User: The target is the hydrogenase 3 maturation endopeptidase HyCI from a Thermoprotei archaeon, and the binder is a nanobody. Residues are numbered sequentially along each chain as shown.
Target: MMDLEKAIRKLLTGANPLIIGVGNPLRSDDGVGVYIANELAKRRRKNVLVAELSPENYIDKMCNPEYNLLLFIDAVHANFPSGSVVVKEFREEGCEPTITFSHRIPLSFIASLVKRRNPRVRVFLLGIQVERTQLGEEISPKVKETADLIVKILSEGLKRVAGK
Starting binder: QVQLVESGGGLVQAGGSLRLSCAASERTISNYAMGWFRQAPGKEREFVAAISASGELIDYADSVKGRFTISRDNNKNTISLQMNSLKPEDTAVYYCAAADAFYFFNSEKGYQHWGQGTQVTVSS

Co-folded model of the target and the binder:
């Protein structure tokens, strides 16, 4: 997990980020992005958006030119060990992924809309490999352990950005 | 479909250096995270190094950290592995691989496209 902390700190360096929690809080680990966003909001981090299943409803906020980094947090269904983390940057449009990300309106489509308005914005996904996705609100222990680490790293990283 | 071809392997004395190259064709690698893996005889394939699509995020196996350097040139559609201070334990077939995203758990399961491998032999 030291490499994950270094990676997140590097992405946040020089950034004015918006952290966007995506997912289904009623489907166990598929709610992990929402869990992280809610935990950051409880810590009074204002650069946080709890988007749940409808991130497209918040495109105006995502297009605010004050943000030069959008960091989406979502579940990944890629057959990795539970709680594994991936980082994807949406650099160019039109690339079909060979790994299936969680559900719904493609984040790549949302990224393209925001980049049309704000071409210099960087858009990343921080994906967490899920274990359980059945109906329920409980997040599995391995996924929650990773989520709590990400909350700690992001909360500290957002404080450092604001303190400058 | 990305096609990957490694080159630069060979025989080298302990303490020496080699530079591996991986050329991609049919599709640009600019959206892919890239990795190097290696497999010694009778052992499982193991992670060596990874680099994100932008080159911004880099990770190394502990056994090669400080000795090996991964780099990429998206304009030439290549990645490289500079290997310094080589040891007999570095003897293996080295594979280039591509993934949709940068992974922190050092698993080959995250990589969908693989090269054929290039042999590196480090003599005592």
């Amino acid at each position: 997990m030291m490499d994950l902390e270094k990676a997140i700190r590097k992405l946040l360096t020089g950034a004015n980020p918006l952290i966007i929690g995506v997912g289904n809080p009623l489907r166990s680990d598929d709610g992990v992005g929402v869990y992280i966003a809610n935990e950051l909001a409880k810590r009074r981090r204002k650069n946080v958006l709890v988007a749940e299943l409808s991130p497209e409803n918040y495109i105006d906020k995502m297009c605010n030119p004050e943000y030069n980094l959008l960091l989406f947090i979502d579940a990944v269904h890629a057959n990795f060990p539970s709680g594994s983390v991936v980082v994807k940057e949406f650099r160019e449009e039109g690339c079909e992924p060979t790994i299936t990300f969680s559900h719904r309106i493609p984040l790549s489509f949302i990224a393209s809309l925001v980049k049309r308005r704000n071409p210099r914005v960087r858009v990343f996904l921080l994906g967490i490999q899920v274990e359980r996705t059945q109906l329920g609100e409980e997040i599995s222990p391995k996924v929650k352990e990773t989520a709590d680490l990400i909350v700690k790293i992001l909360s500290e990283g957002l404080k450092r950005v604001a303190g400058k | 479909q990305v096609q990957l071809v490694e080159s630069g392997g060979g025989l080298v004395q302990a303490g020496g250096s080699l530079r591996l190259s991986c050329a991609a064709s049919e599709r640009t690698i600019s959206n892919y995270a890239m990795g190097w893996f290696r497999q010694a005889p009778g052992k499982e394939r193991e992670f060596v190094a990874a680099i994100s699509a932008s080159g911004e995020l880099i990770d190394y196996a502990d056994s090669v950290k400080g000795r090996f350097t991964i780099s990429r040139d998206n304009n030439k559609n290549t990645i490289s592995l500079q290997m310094n201070s080589l040891k007999p334990e570095d003897t293996a077939v080295y594979y280039c691989a591509a993934a949709d995203a940068f992974y922190f758990f050092n698993s080959e399961k995250g990589y969908q496209h693989w090269g054929q491998g290039t042999q590196v032999t480090v003599s005592s």
Every structure and every binding outcome here is a computer prediction, with no laboratory measurement behind it. Take L57Y with D100S first. In the parent sequence, Leu57 in CDR2 packs against the target's Ala7 and Val87. Asp100 in CDR3 hydrogen-bonds through its backbone to the target's Lys88 and through its side chain to Thr98 and the backbone of Thr98 and Ile99, and also packs on Pro97, Thr98 and Ile99. What happens?

Model: Computed binding goes down sharply, so the parent sequence stays as it is. The model places neither Tyr57 nor Ser100 firmly enough to read new contacts. Tyr is bulkier and more polar than Leu, and Ser lacks the acid of Asp, so either change could plausibly hurt; the pair can't be separated.

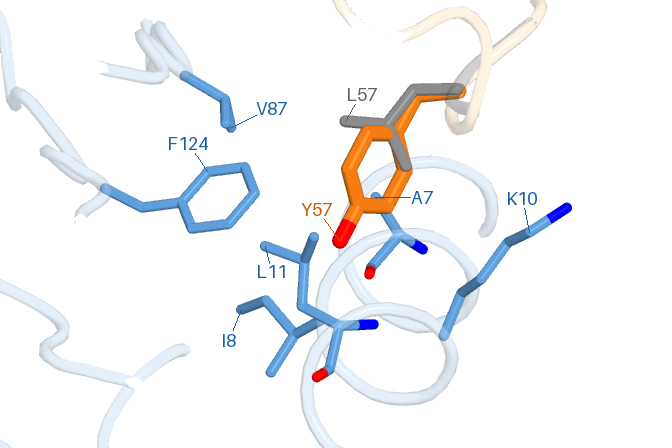
Close-up of L57Y laid onto the earlier design's pose, with the old side chain in gray, the new one in orange and target residues including Ala7, Lys10 and Val87 in blue. Throughout, dashed lines are the polar contacts of just the one model drawn; the text counts only contacts that most of the models share.

User: Next is F104L, in CDR3. Phe104 packs on the target's Leu4, Ala7, Val85 and Val87, and its backbone pairs with that of Val85.

Model: Computed binding goes up, and F104L joins the parent sequence. Leu104 keeps the backbone pairing and the packing on Leu4, Ala7 and Val85, swapping Val87 for Met2. Nearby, the binder's Ser54 gains a backbone hydrogen bond to the target's Glu89, while Glu56 loses one to Lys10. A likely reason is that a smaller, aliphatic side chain suits these largely aliphatic neighbours.

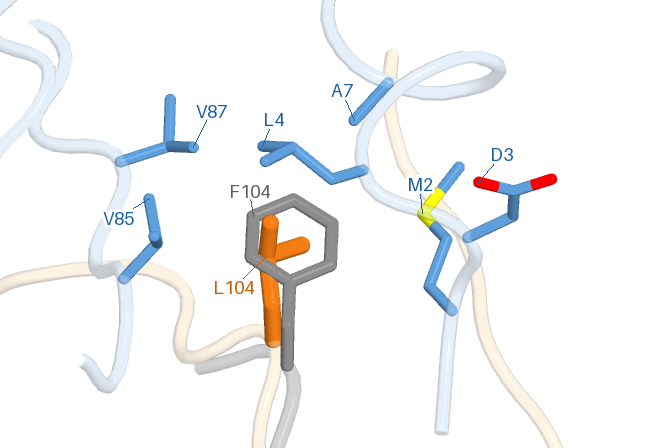
Close-up of F104L, with target residues including Met2, Leu4, Ala7 and Val85.

User: On that parent, what about A101W with K109I, both in CDR3? Ala101 packs only on the target's Lys88, and Lys109 makes slight contact with Asn79 and Phe80.

Model: Down sharply, so neither substitution is kept. Trp101 does reach the target's Val76, Val86, Lys88 and Leu125, and Ile109 packs on Phe80 and Pro81. But the binder's Leu57 lets go of Ala7 and Val87, and Tyr103 lets go of Phe80. The new nonpolar contacts may come at the expense of established ones.

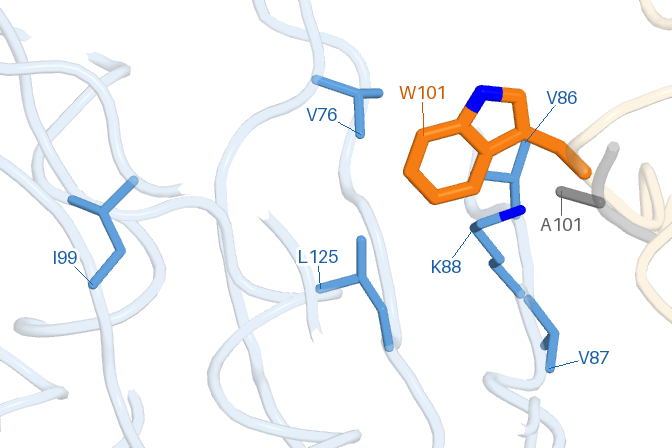
Close-up of A101W from the paired variant, with target residues including Val76, Val86, Lys88 and Leu125.

User: And A101W by itself, with Lys109 left alone? The old contact is again Ala101 on the target's Lys88.

Model: Computed binding goes down, though less steeply than with K109I alongside, and the parent sequence is unchanged. Trp101 packs widely, on the target's Val86, Val87, Lys88, Pro97, Ile99, Phe101 and Leu125, and Leu104 regains Val87. These contacts don't explain the drop. The comparison does suggest that K109I adds a cost of its own.

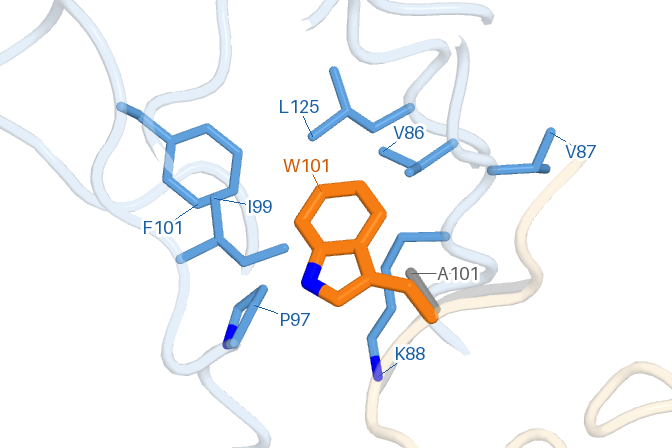
Close-up of A101W alone, with target residues including Val86, Lys88, Ile99 and Leu125.

User: Now R27N in CDR1 with D100I in CDR3. Arg27 only grazes the target's Gly94. Asp100 hydrogen-bonds through its backbone to Lys88, and through its side chain to Thr98 and that residue's backbone.

Model: This variant takes computed binding down sharply and is dropped. Neither new residue has a trustworthy modelled position. Ile cannot make the side-chain hydrogen bonds that Asp makes to Thr98, which may contribute, but R27N is changed too and its share is unknown.

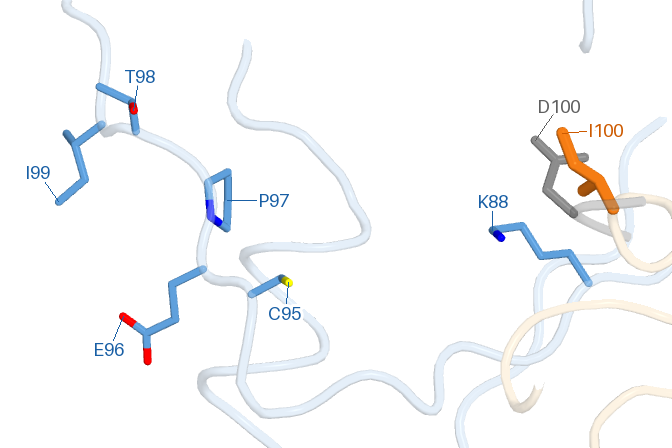
Close-up of D100I, with target residues including Lys88, Pro97, Thr98 and Ile99.

User: What does E56A do? Glu56, in CDR2, forms a salt bridge with the target's Arg122, though it also sits near the like-charged Glu89.

Model: Computed binding goes down sharply, and Glu56 stays in the parent sequence. Ala56 has only faint contact with the target's Arg122 and Phe124, and the binder's Leu57 loses its packing on Met2. As this is a single substitution, the drop belongs to it; losing the charge pairing with Arg122 is the likely reason.

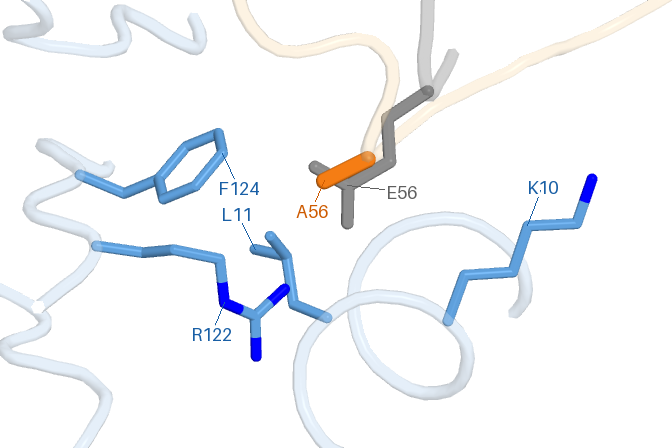
Close-up of E56A, with target residues including Lys10, Arg122 and Phe124.

User: Then L104N, at the CDR3 position already changed from Phe. Leu104 packs on the target's Met2, Leu4, Ala7 and Val85 and pairs backbone to backbone with Val85.

Model: Down sharply again, so Leu104 remains. The model gives Asn104 no dependable position. Asn is polar, and placing it among nonpolar target side chains probably carries a penalty that neither Phe nor Leu pays.

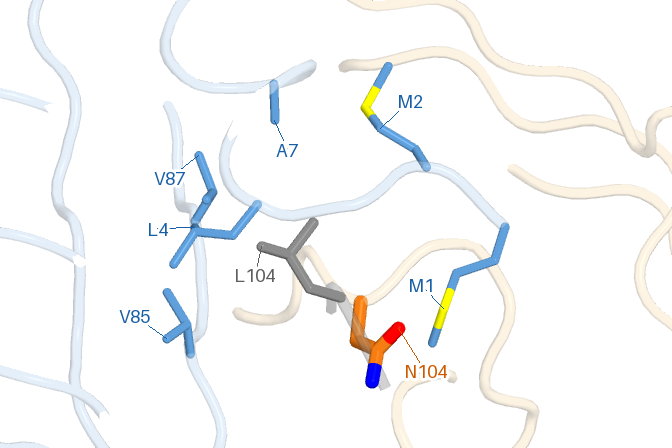
Close-up of L104N, with target residues including Met2, Leu4, Ala7 and Val85.

User: How about F102W with N106S in CDR3? Phe102 packs on the target's Met2 and pairs its backbone with that of Val87; Asn106 just brushes Met1.

Model: Computed binding goes down, and the parent sequence stands. Trp102 only grazes the target's Val86, without the backbone pairing to Val87, and Ser106 still just brushes Met1. The binder's Leu57 also loses Val87, and Leu104 loses Met2 and Ala7. The larger Trp may fit poorly here, though N106S cannot be ruled out as a contributor.

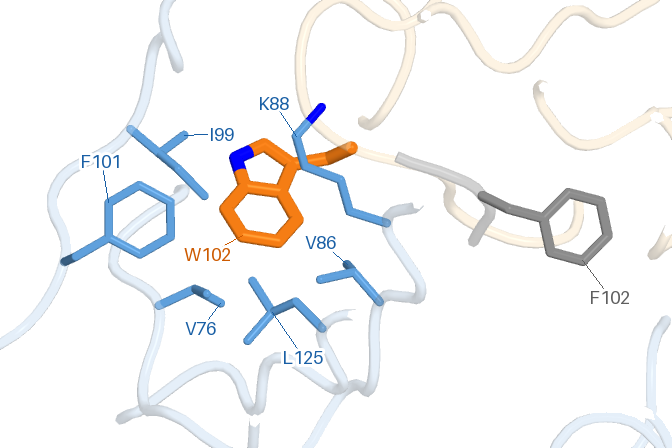
Close-up of F102W, with the old binder laid onto the new pose and target residues including Val76, Val86, Lys88 and Leu125.

User: Consider D59Y in CDR2 with A101V in CDR3. Asp59 packs on the target's Met1 and Met2, and its side chain hydrogen-bonds to the backbone of Met2. Ala101 packs on Lys88.

Model: A sharp fall in computed binding, so both are discarded. Tyr59 packs on the target's Asp3 instead, and Val101 adds Val86 to Lys88. Tyr103 gains Ser84, but the binder's Leu57 and Leu104 both lose Met2, and Leu104 loses Ala7 as well. Losing Asp59's hydrogen bond is a plausible cause, but the pairing leaves it unproven.

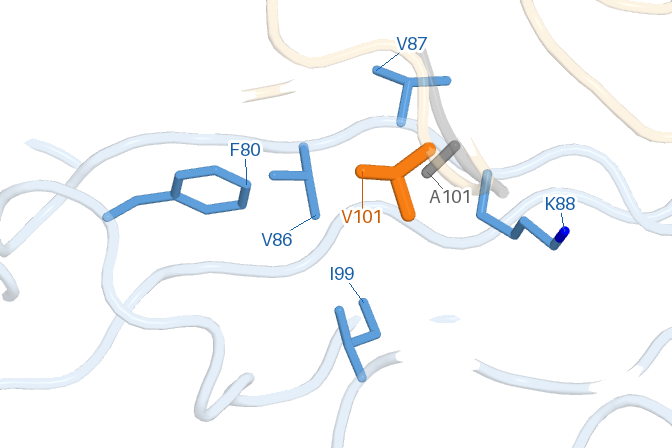
Close-up of A101V, with target residues including Phe80, Val86, Val87 and Lys88.

User: R27H in CDR1 with F105W in CDR3? Arg27 barely meets the target's Gly94, while Phe105 packs on Phe80 and Ser84.

Model: Computed binding goes down sharply; the parent sequence holds. Neither His27 nor Trp105 settles into a position the model is sure of, so there are no new contacts to interpret. Trp's extra bulk might be a problem at 105, but R27H muddies that reading.

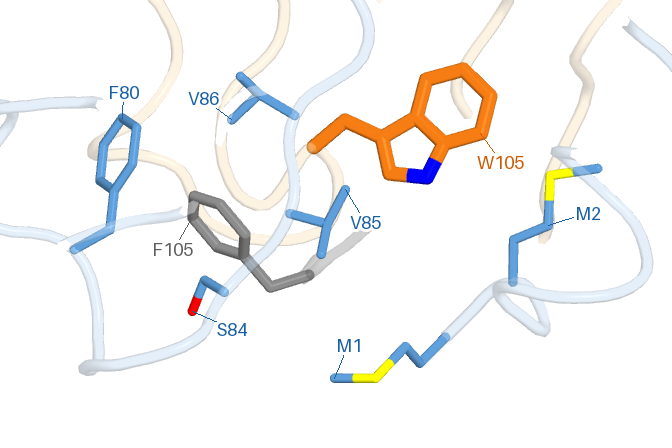
Close-up of F105W laid onto the earlier design's pose, with target residues including Phe80, Ser84, Val85 and Val86.

User: Two neighbouring CDR3 substitutions now, A101W with F102W. Ala101 packs on the target's Lys88; Phe102 packs on Met2 and pairs its backbone with Val87.

Model: Down sharply, and neither is carried forward. Both Trp residues are modelled too uncertainly to say what they touch. Two large side chains in a row may be hard to accommodate, but the contacts offer no direct support.

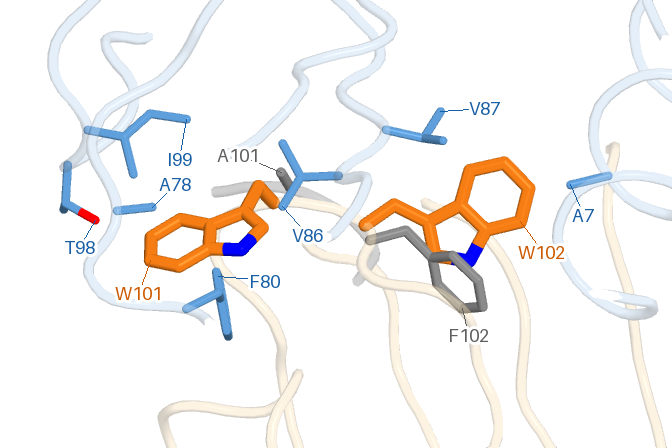
Close-up of A101W with F102W, with target residues including Phe80, Val86, Val87 and Ile99.

User: What about F102I alone? The old contacts are the same: packing on the target's Met2 and backbone pairing with Val87.

Model: Computed binding goes down sharply, and Phe102 stays. Ile102 keeps the backbone pairing and packs on Val87, but no longer on Met2. Around it, the binder's Phe105 gains Met2 and Asn106 gains Met1, while Leu104 gives up Met2, Leu4 and Ala7. Ile is nonpolar too, so the loss of Phe's larger aromatic ring is a likelier reason than polarity.

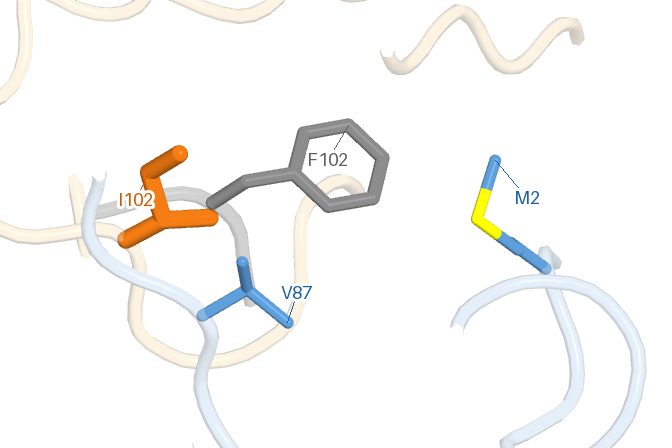
Close-up of F102I, with the target's Met2 and Val87.

User: And L57Q in CDR2 with F102L in CDR3? Leu57 packs on the target's Met2, Ala7, Lys10 and Val87; Phe102 packs on Met2 and pairs with Val87's backbone.

Model: Another sharp drop in computed binding, with the parent sequence unchanged. Neither Gln57 nor Leu102 gets a reliable modelled position. Gln puts a polar group where Leu met mostly nonpolar side chains, and Leu102 lacks Phe's ring; either could be responsible.

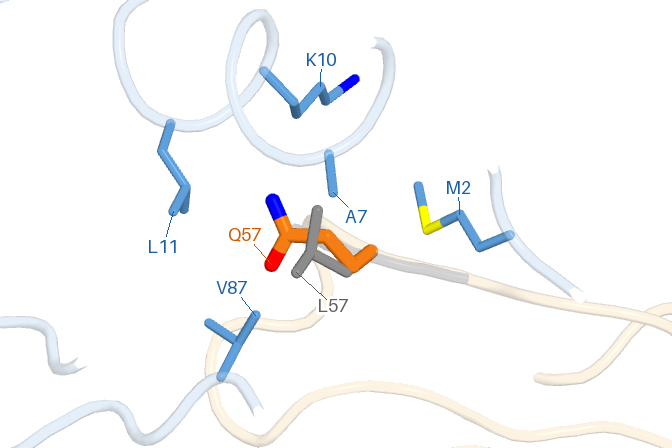
Close-up of L57Q laid onto the earlier design's pose, with target residues including Met2, Ala7, Lys10 and Val87.

User: Try S54Y, also in CDR2. Ser54 hydrogen-bonds to the target's Glu89 through both its backbone and its side chain.

Model: Computed binding stays about level, so the substitution isn't adopted. Tyr54 packs on the target's Glu89 and Arg91 in place of those hydrogen bonds. Elsewhere, the binder's Ser30 loses its backbone hydrogen bond to Arg91, and Ala101 loses Lys88. The broader packing of a larger side chain may offset what is lost.

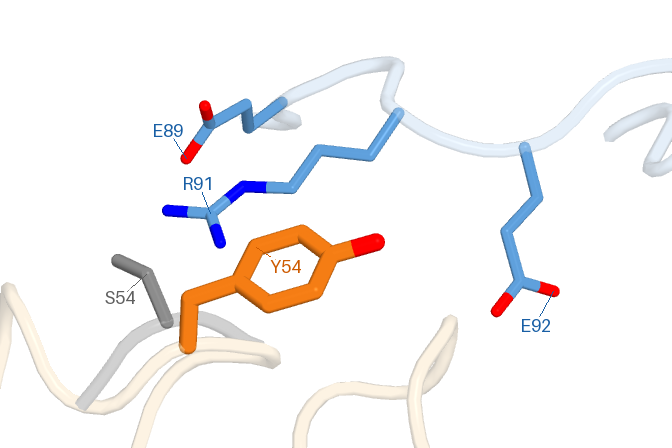
Close-up of S54Y, with the target's Glu89, Arg91 and Glu92.

User: Now A33T in CDR1 with A101W in CDR3. Ala33 has no lasting contact with the target, and Ala101 packs on Lys88.

Model: Computed binding goes up, and both substitutions join F104L in the parent sequence. Thr33 still doesn't touch the target. Trp101 packs on Val76, Val86, Val87, Lys88 and Leu125; the binder's Glu56 also gains Phe124, and Phe105 gains Val85. Since A101W alone lowers computed binding, A33T seems to make the difference, perhaps by supporting the fold around Trp101. The contacts don't show how, and A33T has no test of its own.

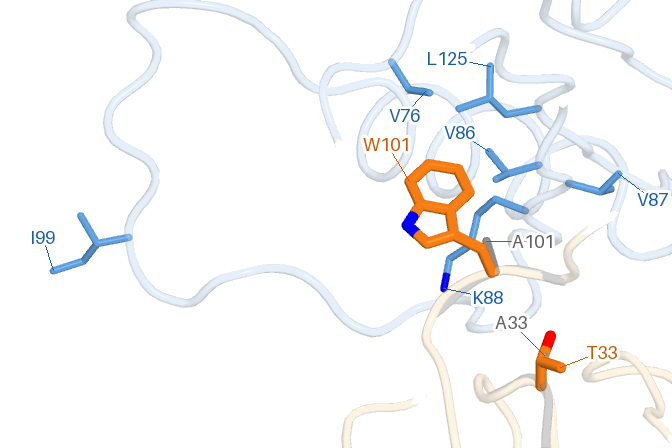
Close-up of A101W with A33T, with target residues including Val76, Val86, Lys88 and Leu125.

User: On this new parent, F105E with Q112E, both in CDR3? Phe105 packs on the target's Phe80, Ser84, Val85 and Val86. Gln112 has no steady contact.

Model: Computed binding barely changes, and the parent sequence is kept. Glu105 abandons those four residues and packs on Met1; Glu112 still touches nothing consistently. The binder's Ser30 gains a hydrogen bond to Glu92 and Tyr103 gains Ser84, but Leu104 loses its backbone pairing with Val85. Why so much rearrangement nets out level isn't clear from the contacts.

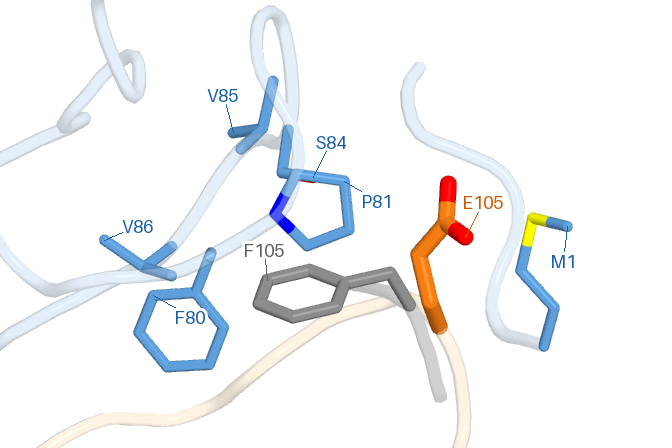
Close-up of F105E, with target residues including Met1, Phe80, Ser84 and Val85.

User: And E56A on this parent? Glu56 has its salt bridge with the target's Arg122, its like-charged neighbour Glu89, and now packing on Phe124.

Model: This time computed binding holds about level, so Glu56 is left in place. Ala56 loses the salt bridge but still packs on Phe124. The same substitution was costly in the earlier parent, so the value of that charge pairing appears to depend on the surrounding sequence.

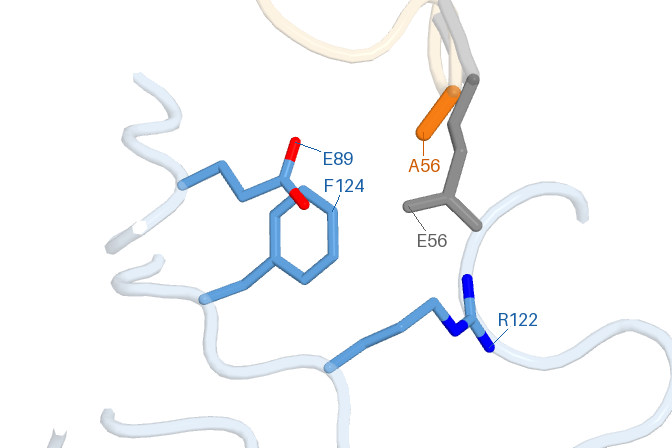
Close-up of E56A in the later parent, with the target's Glu89, Arg122 and Phe124.

User: Which sequence comes out best overall, and what does this target want from a binder?

Model: The best is the parent sequence carrying A33T, A101W and F104L. Its computed binding is far above the start's, with moderate confidence in the modelled interface.
Best design: QVQLVESGGGLVQAGGSLRLSCAASERTISNYTMGWFRQAPGKEREFVAAISASGELIDYADSVKGRFTISRDNNKNTISLQMNSLKPEDTAVYYCAAADWFYLFNSEKGYQHWGQGTQVTVSS

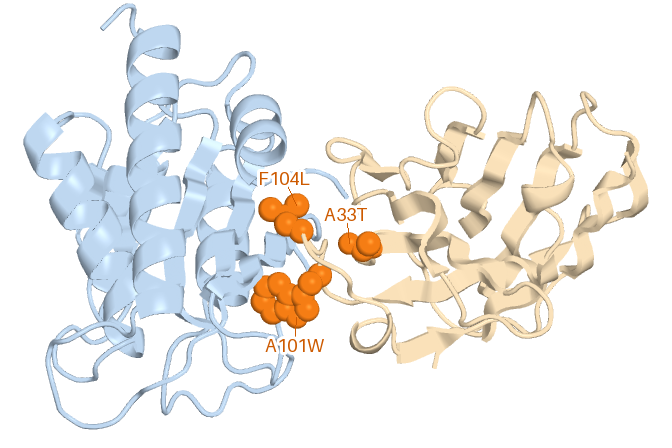
The whole final complex, with the target in pale blue, the binder in pale orange and the side chains that differ from the start as orange spheres.

The predictions favor a mostly nonpolar CDR3 surface. At 104, a nonpolar side chain suits the target's Met2, Leu4, Ala7 and Val85: Leu does better than Phe, and Asn is to be avoided. At 102, keep Phe; Ile alone is costly, and Trp and Leu fare badly in combinations. At 101, Trp can cover Val76, Val86, Val87 and Leu125, but it is favored only together with Thr33.

In CDR2, Leu57 faces Ala7 and Val87, and Asp59 bonds to the backbone of Met2. Keeping both is prudent, as is keeping Asp100 in CDR3, though their replacements were only tried alongside other changes. Glu56 offers a negative charge to Arg122, which matters greatly in one parent and little in another.

Some positions look more forgiving. Ser54 accepts Tyr with little change, and Phe105 accepts Glu when paired with Q112E, though Trp105 came with a sharp drop beside R27H. Avoid adding Ile109 to Trp101, and don't count contacts alone: Trp101 touches more of the target in the variant that loses computed binding than in the one that gains it.